# An antibody Fv against a DUF1902 protein

## The starting interface

The starting design is an antibody Fv modelled against a DUF1902 domain-containing protein from Comamonadaceae. Structures and binding effects here are computed, not measured: each verdict reflects a structure prediction's assessment of the interface.

Target sequence: MVNVIRPNFNRTPPFVAEVVFDAESGMWVASCDALCVATEAPSYEAVISRFWEVAPEIAAANGISFDENSRVEFRHIEDANTRKAL

Starting design: VH: QVQLVQSGAEVKKPGASVKVSCKASGYTLWKSYIHWVRQAPGQGLEWMGRIFPGLGDPKYAPRLQDRVTMTRDTSTSTVYMELSSLRSEDTAVYYCASRYGNRSYWGQGTTVTVSS VL: DVVMTQSPLSLPVTLGQPASISCKSSQSVQNSDGIDILNWFQQRPGQSPRRLIYQVSKRSPGVPDRFSGSGSGTDFTLKISRVEAEDVGVYYCLQVGPDGSLFGQGTRLEIK

Predicted structure:
Amino acid sequence: MVNVIRPNFNRTPPFVAEVVFDAESGMWVASCDALCVATEAPSYEAVISRFWEVAPEIAAANGISFDENSRVEFRHIEDANTRKAL
Amino acid sequence: QVQLVQSGAEVKKPGASVKVSCKASGYTLWKSYIHWVRQAPGQGLEWMGRIFPGLGDPKYAPRLQDRVTMTRDTSTSTVYMELSSLRSEDTAVYYCASRYGNRSYWGQGTTVTVSS
Amino acid sequence: DVVMTQSPLSLPVTLGQPASISCKSSQSVQNSDGIDILNWFQQRPGQSPRRLIYQVSKRSPGVPDRFSGSGSGTDFTLKISRVEAEDVGVYYCLQVGPDGSLFGQGTRLEIK
Repeated sequence: MVNVIRPNFNRTPPFVAEVVFDAESGMWVASCDALCVATEAPSYEAVISRFWEVAPEIAAANGISFDENSRVEFRHIEDANTRKAL
Repeated sequence: QVQLVQSGAEVKKPGASVKVSCKASGYTLWKSYIHWVRQAPGQGLEWMGRIFPGLGDPKYAPRLQDRVTMTRDTSTSTVYMELSSLRSEDTAVYYCASRYGNRSYWGQGTTVTVSS
Repeated sequence: DVVMTQSPLSLPVTLGQPASISCKSSQSVQNSDGIDILNWFQQRPGQSPRRLIYQVSKRSPGVPDRFSGSGSGTDFTLKISRVEAEDVGVYYCLQVGPDGSLFGQGTRLEIK
């Protein structure tokens, strides 16, 4: 490997997706306001994968450009009660 | 402040359909499930289904899945529940409910009366 | 058929005394992580329901600490340590699963 790839968060800001655990349903939720997209899955890893699976289609339906080359910052948000639920 | 406001009361004949709306204000509709729950006069609560507005992919109670349709309109922050082939047993108050963070919110209820 | 069974269905209680409501599920309420997903709701007369307890034992914001939940697997209990006049209403358990949710029949709490 000739080059080390340094973190470079695209000159345009990445989309921000919030990831939270919904203790009432027992499901993980990933949502992105800028795309008007949200999805759910039974695990943290699954909801990230599900987000990439559905976001391009939903964003397109909302008139927003988004595909596999778009960048997303996933922010896991929790408090003590959410952590205890896990 | 977070609020769920439902459409007004409906009177329908057997065999008709009804479409109840639920408009969210004070939070982003697509971030949480919207559930629909009904309550017949003097009876308990019955879960009808849910929709995740950010995905638009609903899930329905098996007893109702042939007659219920849930949709959303993100531009107006509104979800809809449509129940077709109405029967007198569908006379009930219909609620939408949502969760945001660790808080739970319920609409004021929509009375649907099915009579001949 | 899958059901949630509450007992008792009618619960007259003297003010200041404890109350206990049982909820039994015909199926496990655990999610894929083995966490029991069982909620309790209160409906006061003429009002929309409100959530009291989520995930078996966690109180929703603003719910007094006289309300507590316990249980595991298929058997769950809601307790009110000292019943107050404002506690009159119907209490429902709710099981949440991947294929949907199920309410119990409700327990009507009245002051005798």

HC and LC mark the binder's heavy and light chains, each numbered sequentially rather than by an antibody scheme.

The Fv sits against an acidic surface. HC K31 forms salt bridges with target E18 and D33, HC R50 with target E40, and HC R99 with target D22 and E24. HC W30 touches target D33 and C36, while HC F52 lies across strand residues. The LC gathers around the target loop from A23 to G26. Each mutant is made from, and compared with, the working design, meaning the best so far.

## CDR-H3 and CDR-H1

HC R99 pairs with target D22 and E24. What does HC R99H do?

Result: The mutant underperforms in silico and is dropped. Its placement is uncertain, so its contacts cannot be read. Histidine is mostly uncharged, and plausibly gives up the salt bridges while remaining bulky.

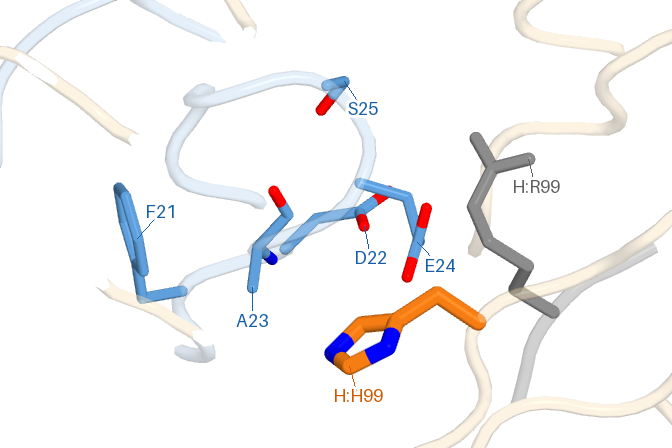
HC R99H beside target F21 through S25, with the old side chain gray, the new one orange and target residues blue. In every panel, a dashed line is a polar contact in that particular model; a bond that most other predictions lack is treated as absent in the text.

HC W30 rests against target D33 and C36 and hydrogen-bonds to D33. How does HC W30K fare?

Result: It is expected to be a weaker binder, so tryptophan stays. No reliable pose emerges. Lysine could in principle pair with target D33, but a flexible chain probably cannot replace the broad ring.

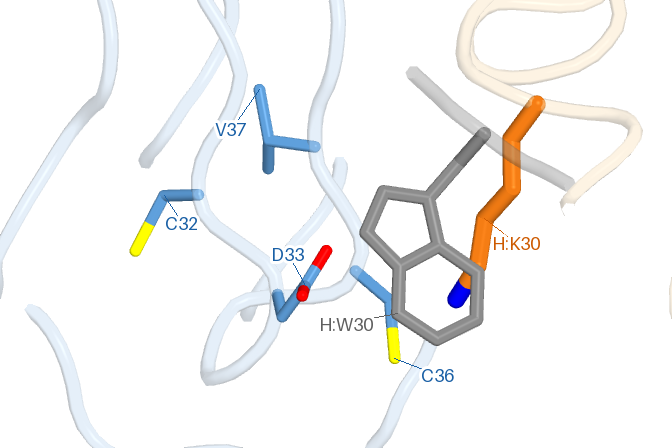
HC W30K near target C32, D33, C36 and V37.

HC R99 still bridges to target D22 and E24. What follows from HC R99S?

Result: This mutant far outperforms the start in silico and becomes the working design. Serine hydrogen-bonds to target D22 and S25 and still touches E24. HC Y33 gains contact with target S25 and M27, although losses include the salt bridge from HC R50 to target E40. A small polar residue seems to let the target loop settle closer, which may matter more than complementary charge.

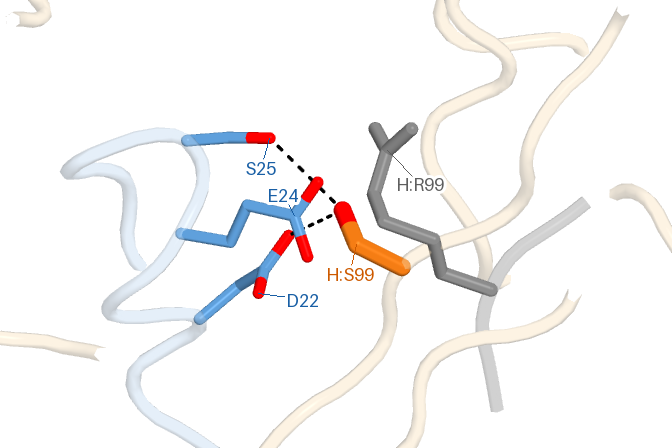
HC R99S with target D22, E24 and S25.

## The HC against the target's strands and acidic loop

HC F52, in CDR-H2, covers target V29, A38, T39 and E40. What is the effect of HC F52Q?

Result: A much weaker binder is expected, and the swap is discarded. The complex cannot be modelled with confidence. A polar amide is likely a poor substitute for a flat, nonpolar ring over target V29 and A38.

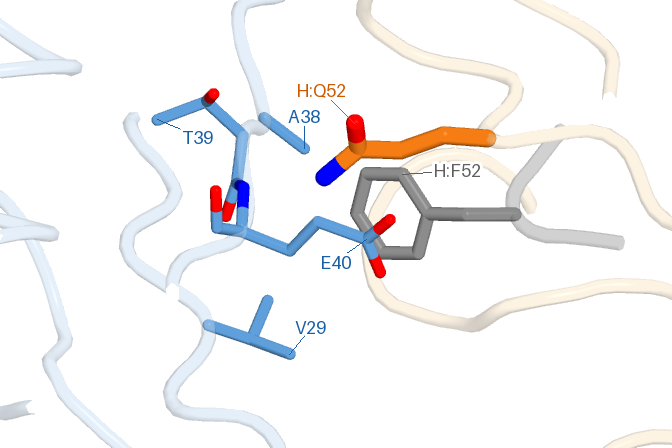
HC F52Q with target V29, A38, T39 and E40.

HC S99 hydrogen-bonds to target D22 and S25 and touches E24. What happens with HC S99D?

Result: It underperforms badly in silico, so serine remains. There is no trustworthy pose to inspect, but repulsion from target D22 and E24 is a likely cause.

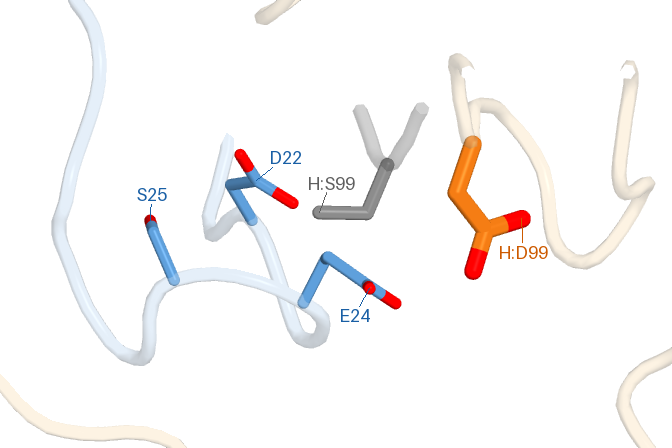
HC S99D with target D22, E24 and S25.

HC Y33, in CDR-H1, contacts target D22, S25, M27 and V29 and hydrogen-bonds to E40. How does HC Y33S compare?

Result: The mutant is expected to be a weaker binder and is set aside. Serine only grazes target D22, S25 and E40, and HC Y100 loses contact with target V29. HC R50 regains its salt bridge to target E40, but this apparently cannot make up for the missing ring.

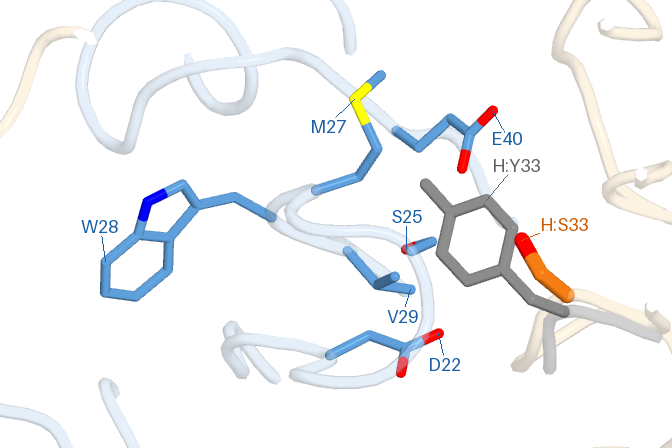
HC Y33S among target D22, S25, M27, W28, V29 and E40.

HC S99 offers its hydroxyl to target D22 and S25. What does HC S99L do there?

Result: In silico it underperforms by a wide margin and is not kept. Its binding position is unresolved. Leucine has no hydroxyl, and presumably pushes nonpolar bulk against charged groups.

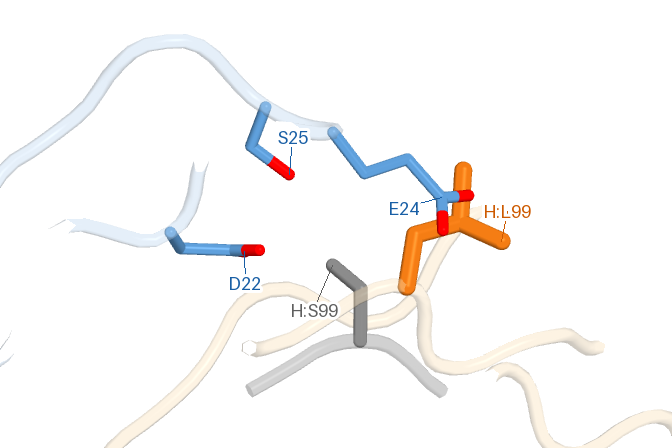
HC S99L laid onto the earlier design's pose, with target D22, E24 and S25.

HC Y33 spans target D22, S25, M27, V29 and E40. What about HC Y33E?

Result: This is expected to be a far weaker binder, and tyrosine stays. The prediction settles on no dependable arrangement. Besides removing the ring, glutamate would put negative charge near target D22 and E40, which may explain why it costs more than serine does.

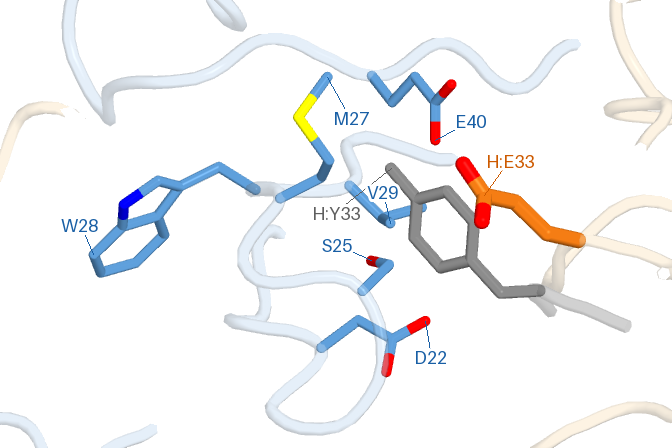
HC Y33E among target D22, S25, M27, W28, V29 and E40.

HC S99 lies against target D22, E24 and S25. How does the β-branched swap HC S99I fare?

Result: It greatly underperforms the working design in silico and is dropped. Its contacts are uncertain, but isoleucine probably crowds the loop while removing serine's hydrogen bonds. Together, the swaps here suggest a preference for a small, neutral hydrogen-bond donor.

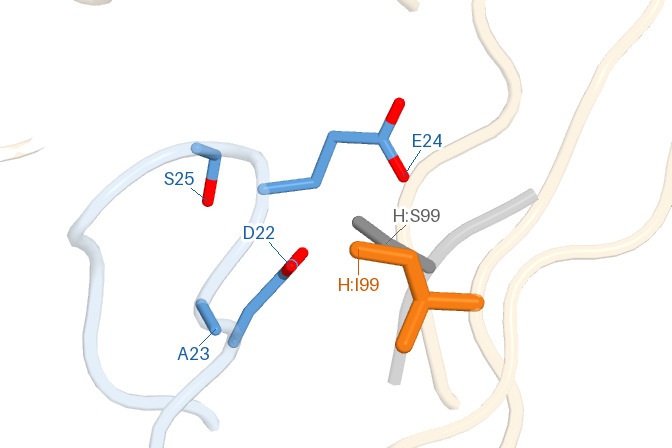
HC S99I with target D22, A23, E24 and S25.

## The tips of CDR-H2 and CDR-H3

HC L55 touches T39 on a target strand. What comes of HC L55E?

Result: The mutant is expected to be a stronger binder, and the swap is carried forward. Glutamate keeps the contact with target T39, adds a hydrogen bond to it, and forms a salt bridge with R50 on a target helix. These gains seem to outweigh lost LC hydrogen bonds to target W28 and P42. Even an acidic target can offer a local partner for an acid.

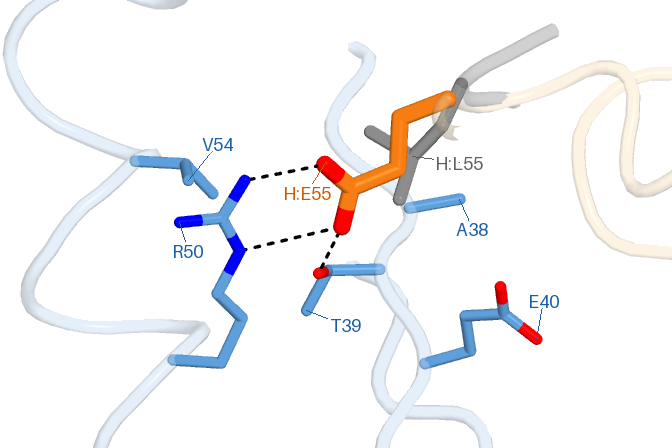
HC L55E with target A38, T39, E40, R50 and V54.

HC G101 hydrogen-bonds through its backbone to target D22. What does HC G101Q change?

Result: It underperforms heavily in silico, so glycine is retained. Glutamine reaches target V20, but the backbone bond to D22 disappears, and HC H35 and HC R50 lose contact with target E24 and S25, respectively. A side chain here may disturb how CDR-H3 seats against the loop.

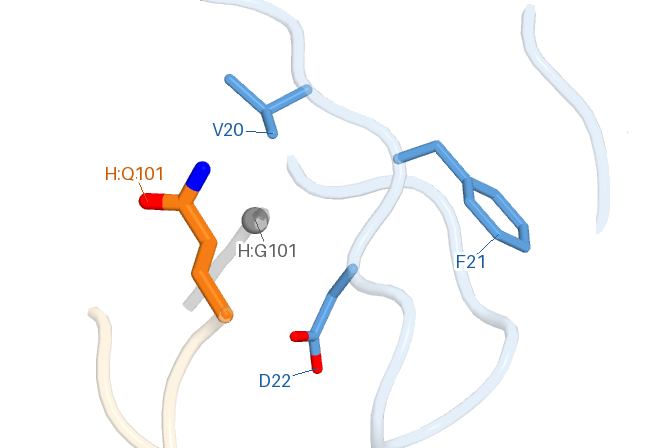
HC G101Q with target V20, F21 and D22.

HC G54 only brushes target A38. How does HC G54A compare?

Result: Alanine outperforms glycine in silico and joins the working design. It now rests against target A38, its methyl group likely filling a small gap. The gain comes even though HC E55 moves near the like-charged target E40 and HC W30 loses contact with target S31 and D33.

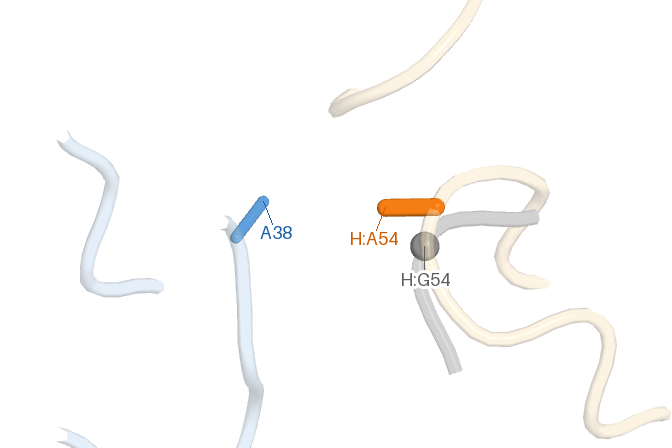
HC G54A beside target A38.

## CDR-L1 and the CDR-H2 backbone

LC I37 leans on target F21. What is the effect of LC I37Q?

Result: Predicted binding is about the same, and isoleucine stays. Glutamine also lies against target F21, suggesting that this contact does not require a strictly nonpolar partner.

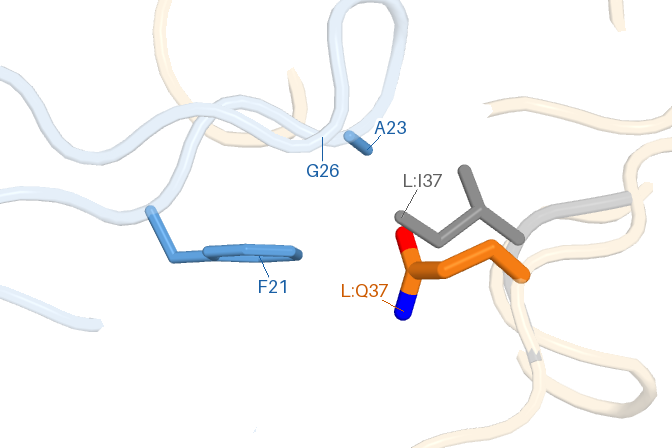
LC I37Q with target F21, A23 and G26.

HC P53 has no consistent contact with the target. What happens with HC P53I?

Result: A stronger binder is expected, and this becomes the working design. Isoleucine makes no consistent contact either, so direct contacts do not explain the gain. Elsewhere, HC W30 regains target D33, HC H35 meets target S25, and LC D33 bonds to the backbone of target Y44, while some contacts with target E24 go. Replacing proline may let CDR-H2 adjust and reseat the Fv.

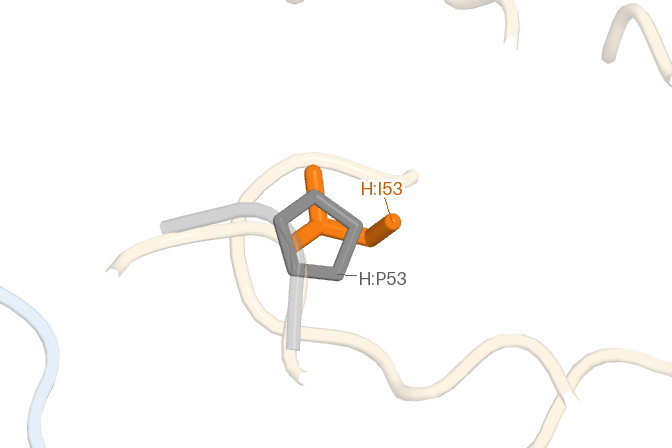
HC P53I, with no target residue close enough to be drawn.

## CDR-L3 and CDR-H1 around the acidic loop

LC L94 makes only glancing contact with target E24. What does LC L94T do?

Result: The mutant performs about equally in silico and is not adopted. Threonine has no lasting target contact. Target E24 gains contacts with HC S104, LC F41 and LC R51 but loses a hydrogen bond from LC N39, changes that may cancel out.

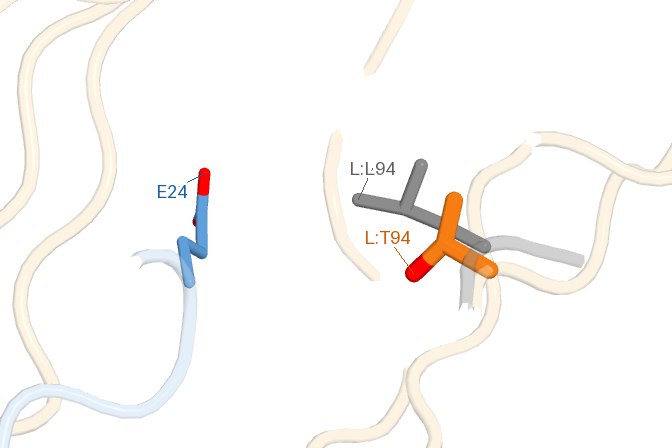
LC L94T near target E24.

LC V96 sits against target E24 and S25. How does LC V96P fare?

Result: It is expected to bind about as well, so valine remains. Proline touches the same residues, apparently serving as a similar compact surface. LC G97 adds a backbone hydrogen bond to target S25, and LC P98 reaches target M27 and P42, without evident benefit.

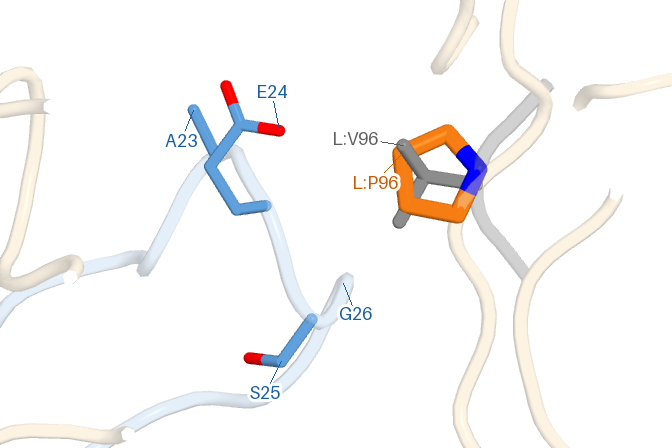
LC V96P with target A23, E24, S25 and G26.

HC Y33 contacts target D22, S25, M27 and V29 and hydrogen-bonds to E40. What follows from HC Y33H?

Result: The two are roughly level in silico, and tyrosine is kept. Histidine hydrogen-bonds to target D22, S25 and E40 and touches M27, while the backbones of HC Y100 and G101 lose their bonds to target D22. Given the serine and glutamate results, a ring that can donate a hydrogen bond seems to be what matters.

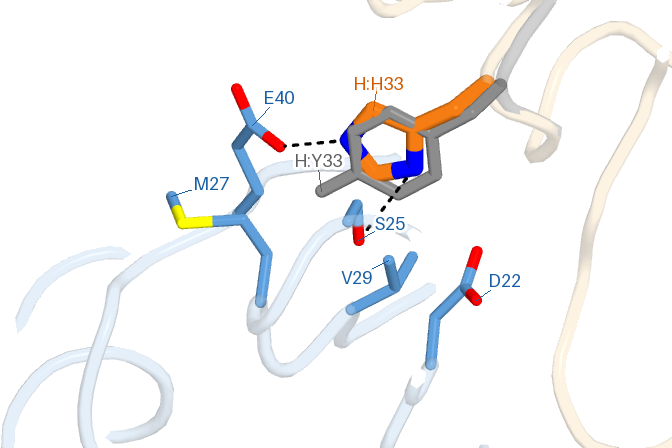
HC Y33H with target D22, S25, M27, V29 and E40.

## The whole interface

The best design carries HC P53I, G54A, L55E and R99S, with the LC unchanged. It far outperforms the start in silico, and its interface is predicted with confidence.

Final design: VH: QVQLVQSGAEVKKPGASVKVSCKASGYTLWKSYIHWVRQAPGQGLEWMGRIFIAEGDPKYAPRLQDRVTMTRDTSTSTVYMELSSLRSEDTAVYYCASSYGNRSYWGQGTTVTVSS VL: DVVMTQSPLSLPVTLGQPASISCKSSQSVQNSDGIDILNWFQQRPGQSPRRLIYQVSKRSPGVPDRFSGSGSGTDFTLKISRVEAEDVGVYYCLQVGPDGSLFGQGTRLEIK

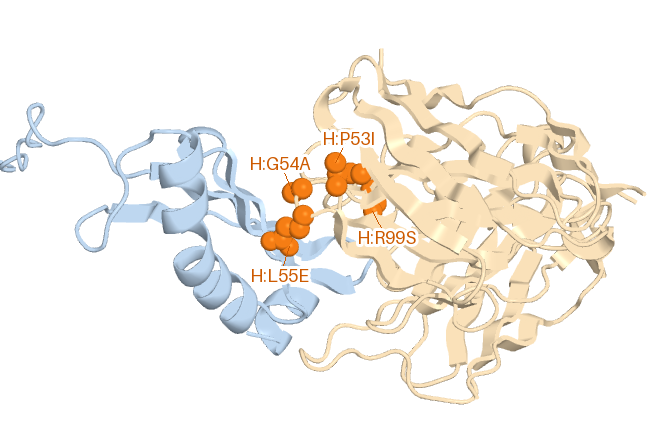
The whole final complex, with the target pale blue, the binder pale orange and side chains that differ from the start as orange spheres.

At the target's acidic loop, the predictions favor a close polar fit: serine at HC 99, glycine at HC 101 with its backbone bonded to target D22, and a hydrogen-bonding ring, tyrosine or histidine, at HC 33. Along the strands they favor aromatics at HC 30 and 52, alanine at HC 54 against target A38, and glutamate at HC 55 within reach of target T39 and R50. Isoleucine is preferred to proline at HC 53, probably for an indirect reason. LC 37, 94 and 96 tolerate the swaps tried without gaining from them.

The predictions argue against acids at HC 33 or 99, bulk at HC 99 or 101, and trading the interface's aromatic rings for ringless polar side chains. On this target, they favor matching each side chain to its immediate neighbors and the available room over matching the surface's overall charge.